The target was 5-formyltetrahydrofolate cyclo-ligase from Ilumatobacter sp.

Target sequence: MRVLRRSVADPVERSRAIVRQLRSMPDVQRADTVMAFTPVAGEPDVTELMVHGGVLPEHEPDPASVDVVIVPGLAFTPRGDRLGQGGGWYDRFLAGLRPDAVTIGVGFHEQVVDHLPVESHDIRLHHIVTA

Starting minibinder sequence: NPSTADEILARILFILIRAYRRFLRRNPGASEEAQRKFLRGLVRIYRLEAAAILDSDPEDLDDYFKPR

All structures and binding effects described here were predicted by computation, not measured.

The Ile45Leu+Arg68Phe variant's predicted engagement with the target faded sharply. In the binder's second helix, Leu45 kept the contact with target Ala75 and added Val113. At the C-terminus, Arg68 had formed a salt bridge with target Glu43 and rested against Val40 and Pro57, whereas Phe68 lay against Trp89 and Tyr90. The aromatic contacts may not have compensated for the lost charge pair, although neither substitution was tested alone. The starting design was retained.

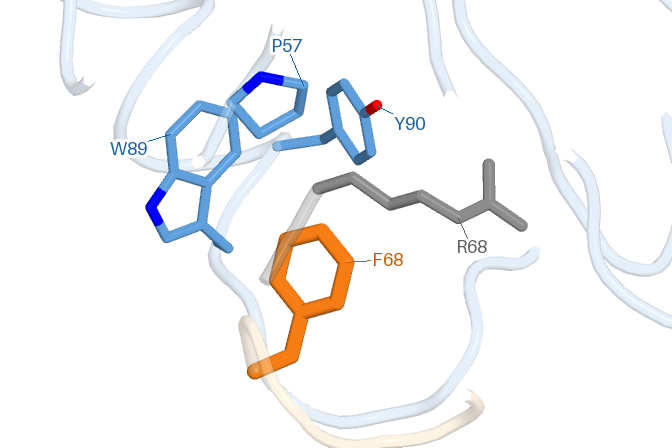
Arg68Phe with target Pro57, Trp89 and Tyr90, the earlier binder overlaid on the new pose (old side chain gray, new orange, target residues blue). Only one of the repeated predictions is pictured each time, with dashes for its possible hydrogen bonds; the text goes by what most predictions agree on, which may be fewer bonds.

The Arg11Glu+Arg22Asn+Arg44Ile+Tyr64Trp variant, modelled with the target, appeared to be a far weaker binder than the starting design and could not be placed reliably. Arg11, in the first helix, had only grazed the target, but its neighbor along that helix, Arg22, had paired with target Glu119. Arg44 had hydrogen-bonded to the backbone of target Glu110 and Val112, and Tyr64, in the third helix, had lain against Val40 and Gln85. With so much changed, no single cause could be identified.

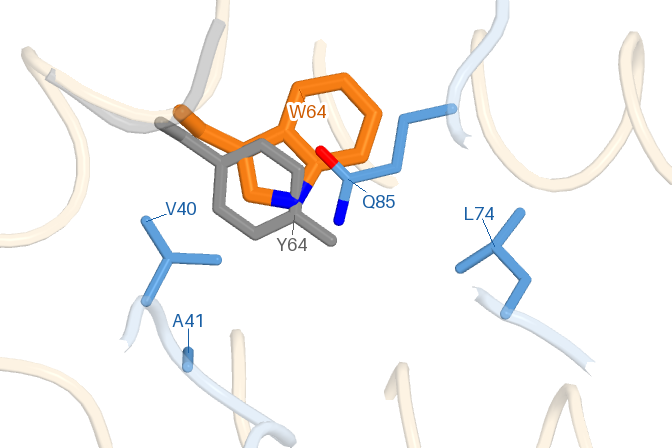
Tyr64Trp overlaid on the earlier pose, with target Val40, Ala41, Leu74 and Gln85.

Carrying Leu16Lys+Lys37Leu+Ala51Phe+Arg68Tyr, the binder was predicted to bind much worse than the starting design, again without a dependable pose. The substitutions removed the salt bridges from Lys37 to target Asp114 and from Arg68 to target Glu43. They also placed a charge near target Leu83 and a bulky ring where the small Ala51 had met target Ser7. Any of these could have contributed.

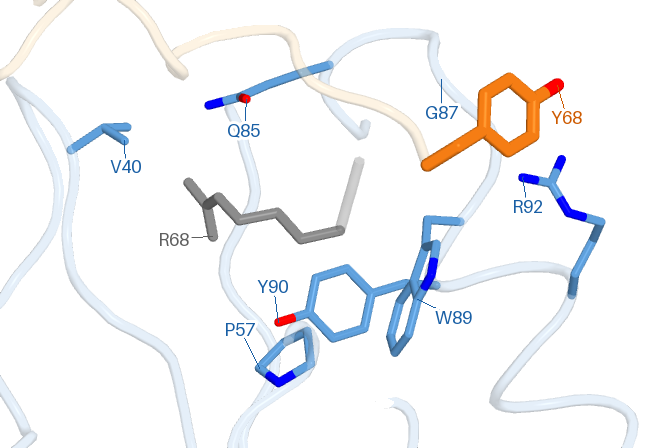
Arg68Tyr overlaid on the earlier pose, with target residues including Val40, Pro57, Trp89 and Tyr90.

When Arg22Val was introduced alone, the prediction was a large impairment of binding. Arg22 had lain along target Pro117 and Glu119 and formed a salt bridge with the latter. Valine still touched Pro117 but, being short and uncharged, lost Glu119 entirely. This suggested that the site needed arginine's reach and positive charge, and the starting design stayed in place.

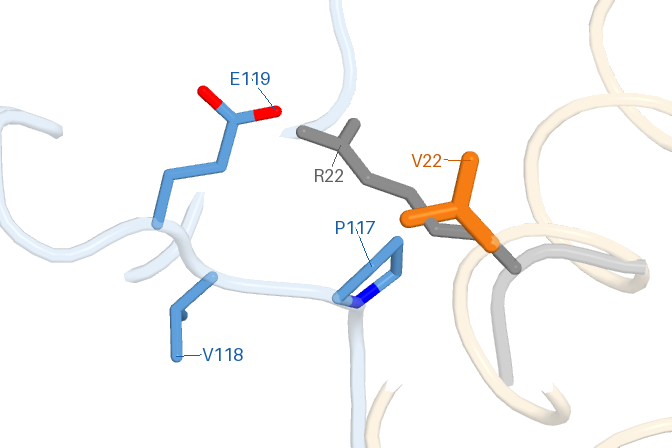
Arg22Val with target Pro117, Val118 and Glu119.

The Phe23Leu variant's predicted engagement with the target intensified. Phe23, in the first helix, had only brushed target Pro117, whereas leucine nestled against His115, Leu116 and Pro117. Binder Ala19 also reached Pro117 as Phe38 lost it, and binder Phe65 and Arg68 picked up target Gln85 and Thr38, respectively. A branched aliphatic side chain probably fitted this loop more closely than a flat ring. This variant became the best design so far.

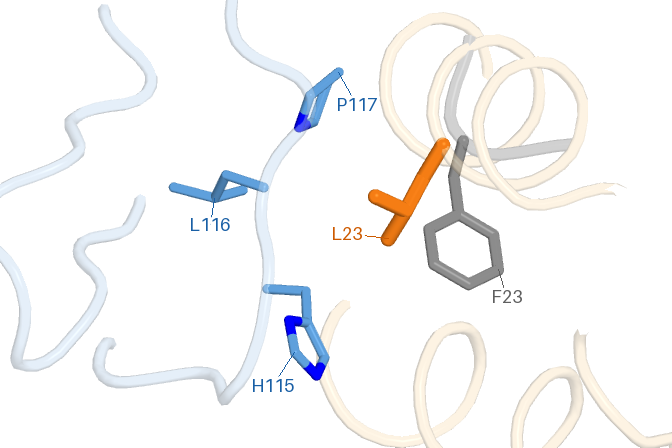
Phe23Leu with target His115, Leu116 and Pro117.

In the model, the Arg22Glu+Leu23Met+Arg44Val+Phe65Lys variant appeared to be a much weaker binder than the best design so far, and its placement was uncertain. Glu22 put a negative charge where arginine had paired with target Glu119, and Val44 could not supply Arg44's side-chain hydrogen bonds. The residues resting on the target's His115–Pro117 loop and on Gln85 changed too. Charge repulsion was a plausible contributor, but it was not isolated.

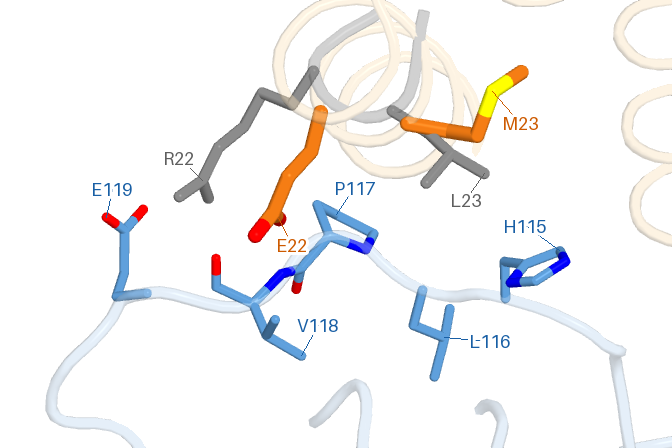
Leu23Met and Arg22Glu overlaid on the earlier pose, with target His115 through Glu119.

Carrying Arg26Gln+Asp60Gln, the binder was predicted to bind better than the best design so far. At the end of the first helix, Gln26 gave up arginine's salt bridge with target Glu119 but kept the hydrogen bond to the Val118 backbone and settled against Pro117 and Val118. With Arg22 already positioned to pair with Glu119, a shorter, neutral hydrogen-bonding group may have sufficed. Binder position 60 had no stable contact before or after, though an indirect effect could not be excluded. Both substitutions were carried forward, despite a few lost contacts elsewhere and a new approach of binder Arg47 to the like-charged target Arg5.

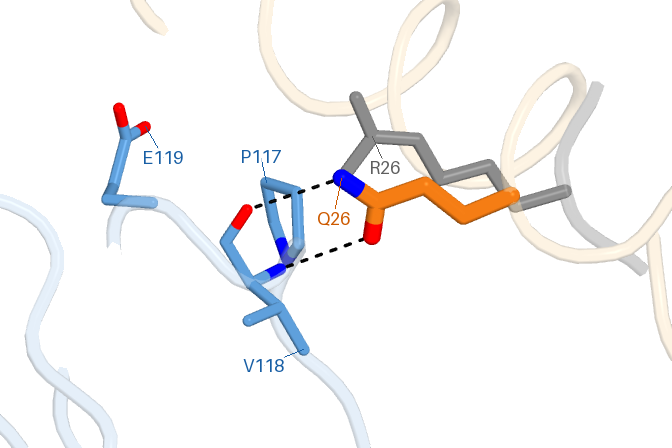
Arg26Gln with target Pro117, Val118 and Glu119.

With Arg47Gln+Leu48His+Ala52Pro+Lys66Arg introduced, the computed outcome was a severe impairment, and the binder adopted a different pose. Gln47 left target Arg5 and hydrogen-bonded to the Gln85 backbone, while Arg66 met Trp89. However, His48 lost leucine's contacts with target Val8, Glu110 and Gln111, and Pro52 made no lasting contact. Proline tends to disrupt helices, so distortion of the second helix may have compounded the loss of Leu48. The variant was not kept.

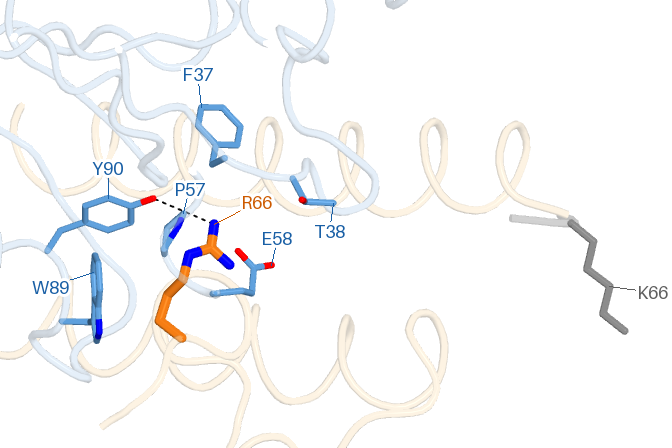
Lys66Arg with target residues including Thr38, Pro57, Glu58 and Trp89, the earlier binder overlaid on the new pose.

The Leu23Phe variant's predicted engagement with the target faded. The restored ring only skimmed target His115 and Pro117, where leucine had fitted against these and Leu116. Binder Ala19 lost Pro117 and Ile45 lost Leu74 and Val113, although Ala52 regained target Ala41. This reversal independently supported leucine at position 23, and it was retained.

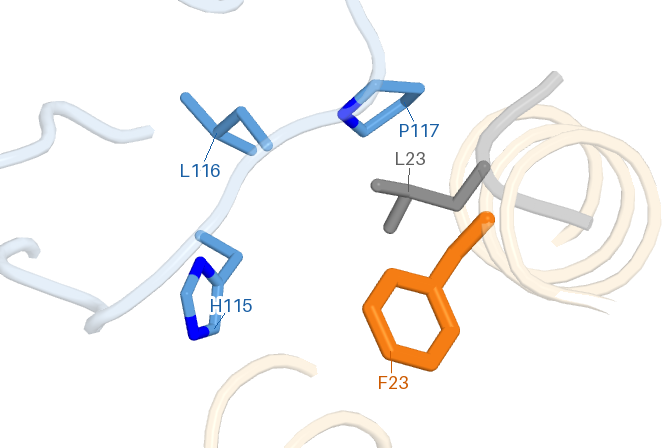
Leu23Phe with target His115, Leu116 and Pro117.

The Leu23Gln+Leu61Phe+Asp63Glu+Tyr64Arg variant, modelled in complex, seemed a far weaker binder than the best design so far. The polar Gln23 kept only a faint contact with target Pro117, and Arg64 lost tyrosine's contacts with Val40, Ala41 and Gln85. Phe61 remained marginal, and Glu63 made no stable contact. Binder Phe38 gained target Leu116 and Pro117, but this apparently did not offset poorer nonpolar packing in both the first and third helices.

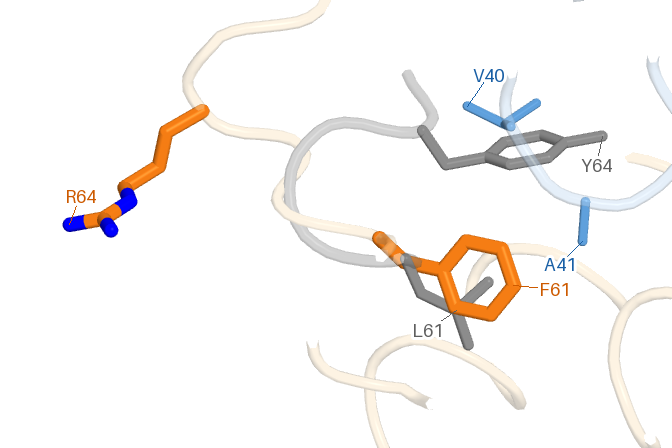
Tyr64Arg and Leu61Phe with target Val40 and Ala41, the earlier binder overlaid on the new pose.

Carrying Gln26Trp+Tyr64Gln, the binder was expected to bind much worse than the best design so far, and no trustworthy pose emerged. A large indole replaced the glutamine that had bonded to the backbone of target Val118, while the ring that had covered target Val40, Ala41 and Gln85 was removed. Crowding at the first site or lost packing at the second could have been responsible.

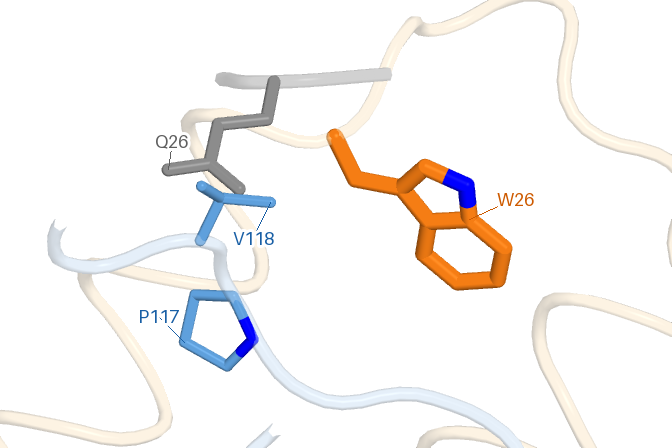
Gln26Trp overlaid on the earlier pose, with target Pro117 and Val118.

When Gln26Glu+Lys37Arg was introduced, the prediction was an impairment. Glu26 lost the contacts with target Pro117 and Val118. Although close to glutamine in size, glutamate cannot donate a side-chain hydrogen bond in its charged form and may have been repelled by target Glu119. Arg37 lost what had become only a slight contact with target Asp114, and binder Asp55 lost its hydrogen bonds to target Ser7. Neither substitution was adopted.

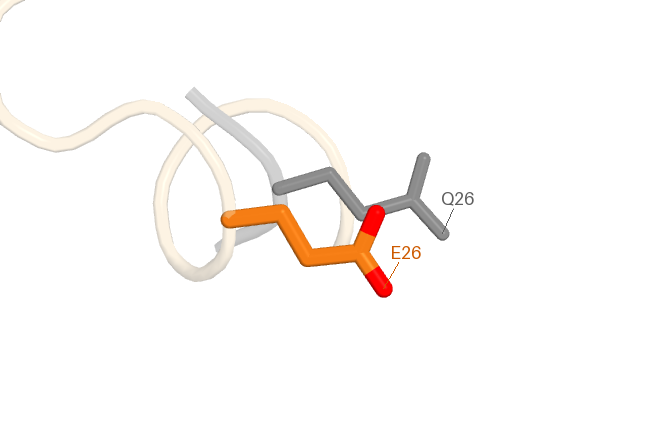
Gln26Glu, the earlier binder overlaid on the new pose, with no target residue near enough to be drawn.

The Leu42Ile+Arg44Ala+Ala51Glu+Arg68Glu variant's predicted engagement with the target fell steeply, leaving no reliable pose. Binder Leu42 and Ala51 had been peripheral, near target Leu116 and Arg5–Ser7, respectively. Ala44, however, removed the hydrogen bond to the target's Val112 backbone, and Glu68 reversed the charge facing target Glu43. The loss of these arginines was the likelier explanation, though their effects were not separated.

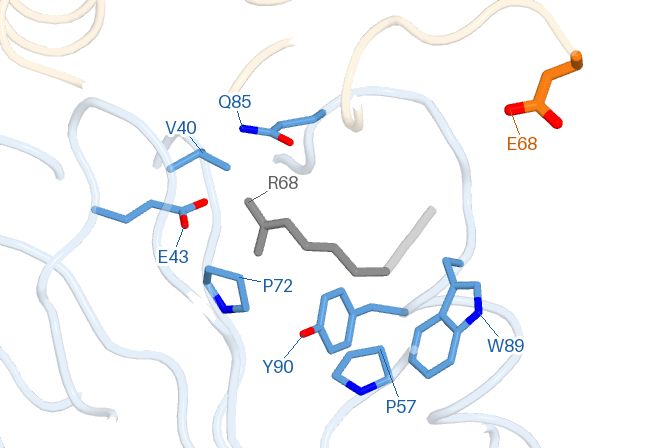
Arg68Glu overlaid on the earlier pose, with target residues including Val40, Glu43, Pro57 and Pro72.

Modelled with the target, the Thr4Leu+Ile15Val+Asp63Arg+Pro67His variant appeared to be a stronger binder than the best design so far. Asp63 had scarcely reached target Val40, but Arg63 lay against it and hydrogen-bonded to the Pro39 backbone. In the binder's tail, Pro67 had only grazed target Trp89, whereas His67 met Pro57, Glu58 and Trp89 and hydrogen-bonded to Glu60. The smaller Val15 kept target Leu83 while binder Ile12 took over Leu74 and Gln85, and binder position 4 stayed out of contact. The new hydrogen bonds near acidic target residues plausibly helped, but no substitution could be credited individually. All were carried forward.

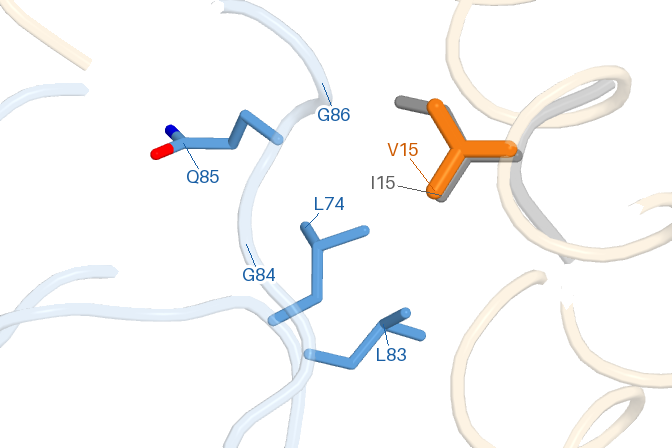
Ile15Val with target Leu74, Leu83, Gly84, Gln85 and Gly86.

Carrying Leu48Phe+Tyr64Phe, the binder was predicted to bind worse than this new best design, and in a different pose. Phe48 lost leucine's contacts with target Val8 and Glu110, while Phe64 kept Val40 and Gln85 but lost Ala41. As with histidine earlier, a ring at position 48 may have fitted poorly, although removal of the tyrosine hydroxyl could also have mattered.

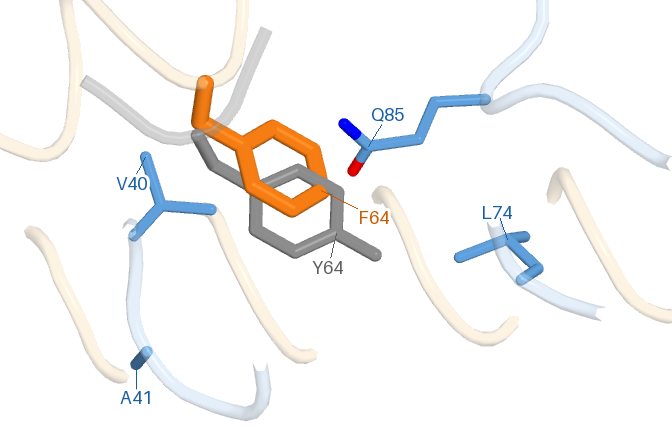
Tyr64Phe with target Val40, Ala41, Leu74 and Gln85.

With Arg22Ile+Gln60Met introduced, the computed outcome was a large impairment, accompanied by a shift in pose. Ile22 lost target Pro117 and the salt bridge with Glu119, and Met60 lost glutamine's faint contacts with target Pro39–Ala41. Binder Ile12 and Val15 also came away from target Leu74, Leu83 and Gln85. Together with Arg22Val, this suggested that Arg22 helped hold the first helix in place.

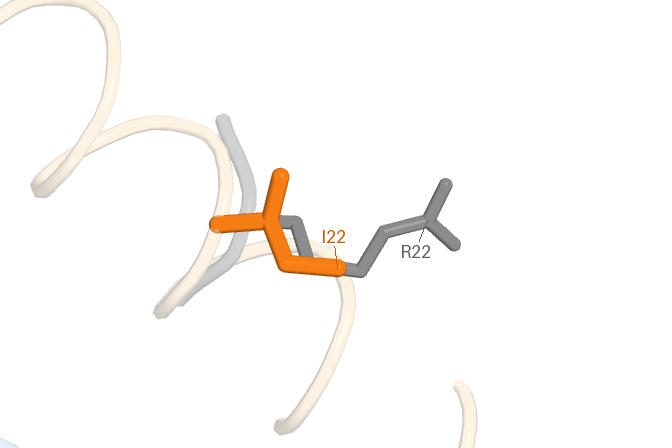
Arg22Ile, the earlier binder overlaid on the new pose, with no target residue near enough to be drawn.

The Leu16Phe+Leu23Asp+Leu42Asp+Glu49Ala variant's predicted engagement with the target weakened greatly, and the pose changed. Phe16 gained packing against target Leu74 and Leu83, but Asp23 lost His115–Pro117, Asp42 lost light contacts with Leu83 and Leu116, and Ala49 lost Leu74. Carboxylates were probably ill suited to these largely nonpolar surroundings and may also have disturbed the binder's own core. The variant was set aside.

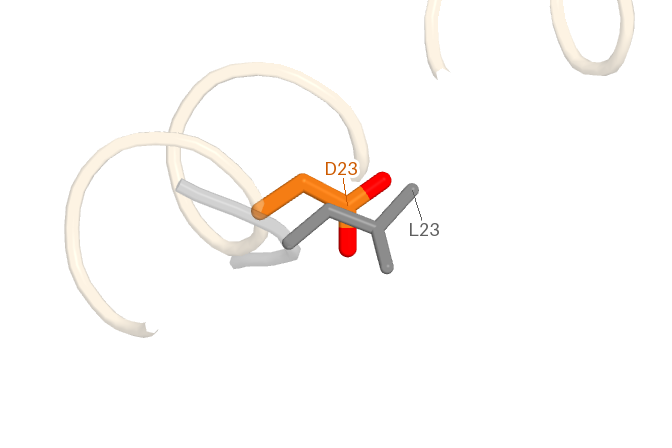
Leu23Asp, the earlier binder overlaid on the new pose, with no target residue near enough to be drawn.

The Leu23Tyr+Tyr64Phe variant, modelled in complex, seemed a weaker binder than the best design so far. Tyr23 retained only target His115, and Phe64 again lost Ala41. Binder Ala19 lost target Pro117, Gln26 lost its packing against Val118 and Ile12 lost Gln85, while Phe38 gained Pro117 and Arg11 gained Gly86 and Gly87. The result was consistent with the poorer fit of a ring at position 23, though Tyr64Phe may have contributed.

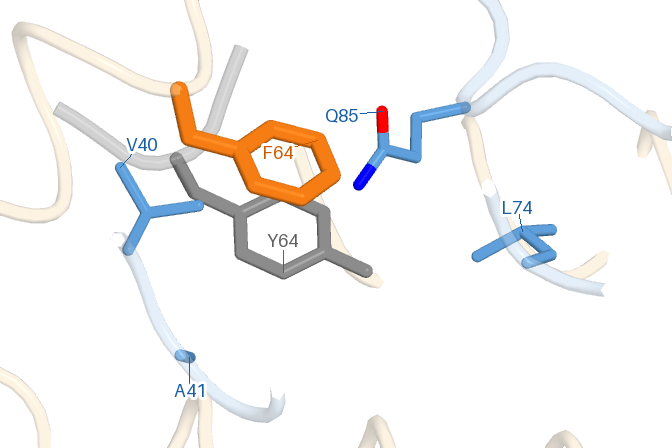
Tyr64Phe with target Val40, Ala41, Leu74 and Gln85.

The best design overall carried Thr4Leu+Ile15Val+Phe23Leu+Arg26Gln+Asp60Gln+Asp63Arg+Pro67His. It was predicted to bind far better than the starting design, and its interface was modelled with confidence.

Final sequence: NPSLADEILARILFVLIRAYRRLLRQNPGASEEAQRKFLRGLVRIYRLEAAAILDSDPEQLDRYFKHR

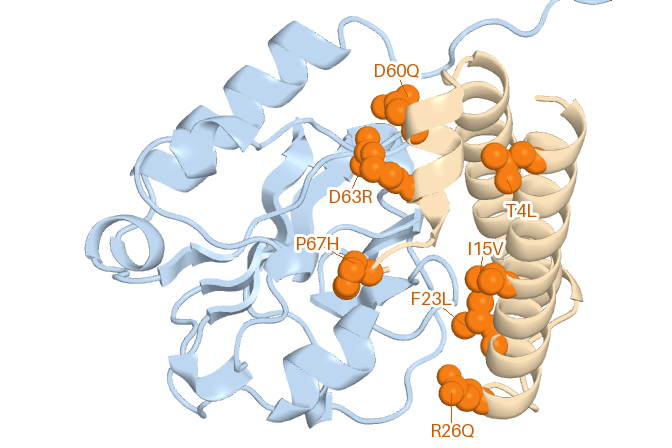
The final complex, with the target in pale blue, the binder in pale orange and the side chains that differ from the start as orange spheres.

Overall, the predictions favored a binder combining close nonpolar packing with well-placed positive charges and hydrogen-bond donors. The clearest evidence concerned the target's His115–Glu119 loop, where single substitutions supported a long, positive arginine at binder position 22 to pair with Glu119 and an aliphatic leucine at position 23 to fit against His115–Pro117. Glutamine at position 26, bonding to the Val118 backbone, was favored as part of a pair of substitutions.

Support elsewhere came from modelled contacts and combined substitutions. Binder Ile12, Val15, Ala19 and Ile45 covered the target's nonpolar patch around Leu74, Ala75 and Leu83, with Leu48 against Val8 and Arg44 bonding to the backbone of Glu110 and Val112. Toward the binder's C-terminus, the predictions favored Tyr64 against target Val40, Ala41 and Gln85, flanked by Arg63 at the Pro39 backbone, His67 at Glu60 and Trp89, and Arg68 at Glu43. They argued against replacing the arginines at binder positions 22, 44 and 68 or the tyrosine at 64, placing rings at 23 or 48 or polar groups at 23, setting acidic residues opposite the target's glutamates, and introducing proline into the second helix.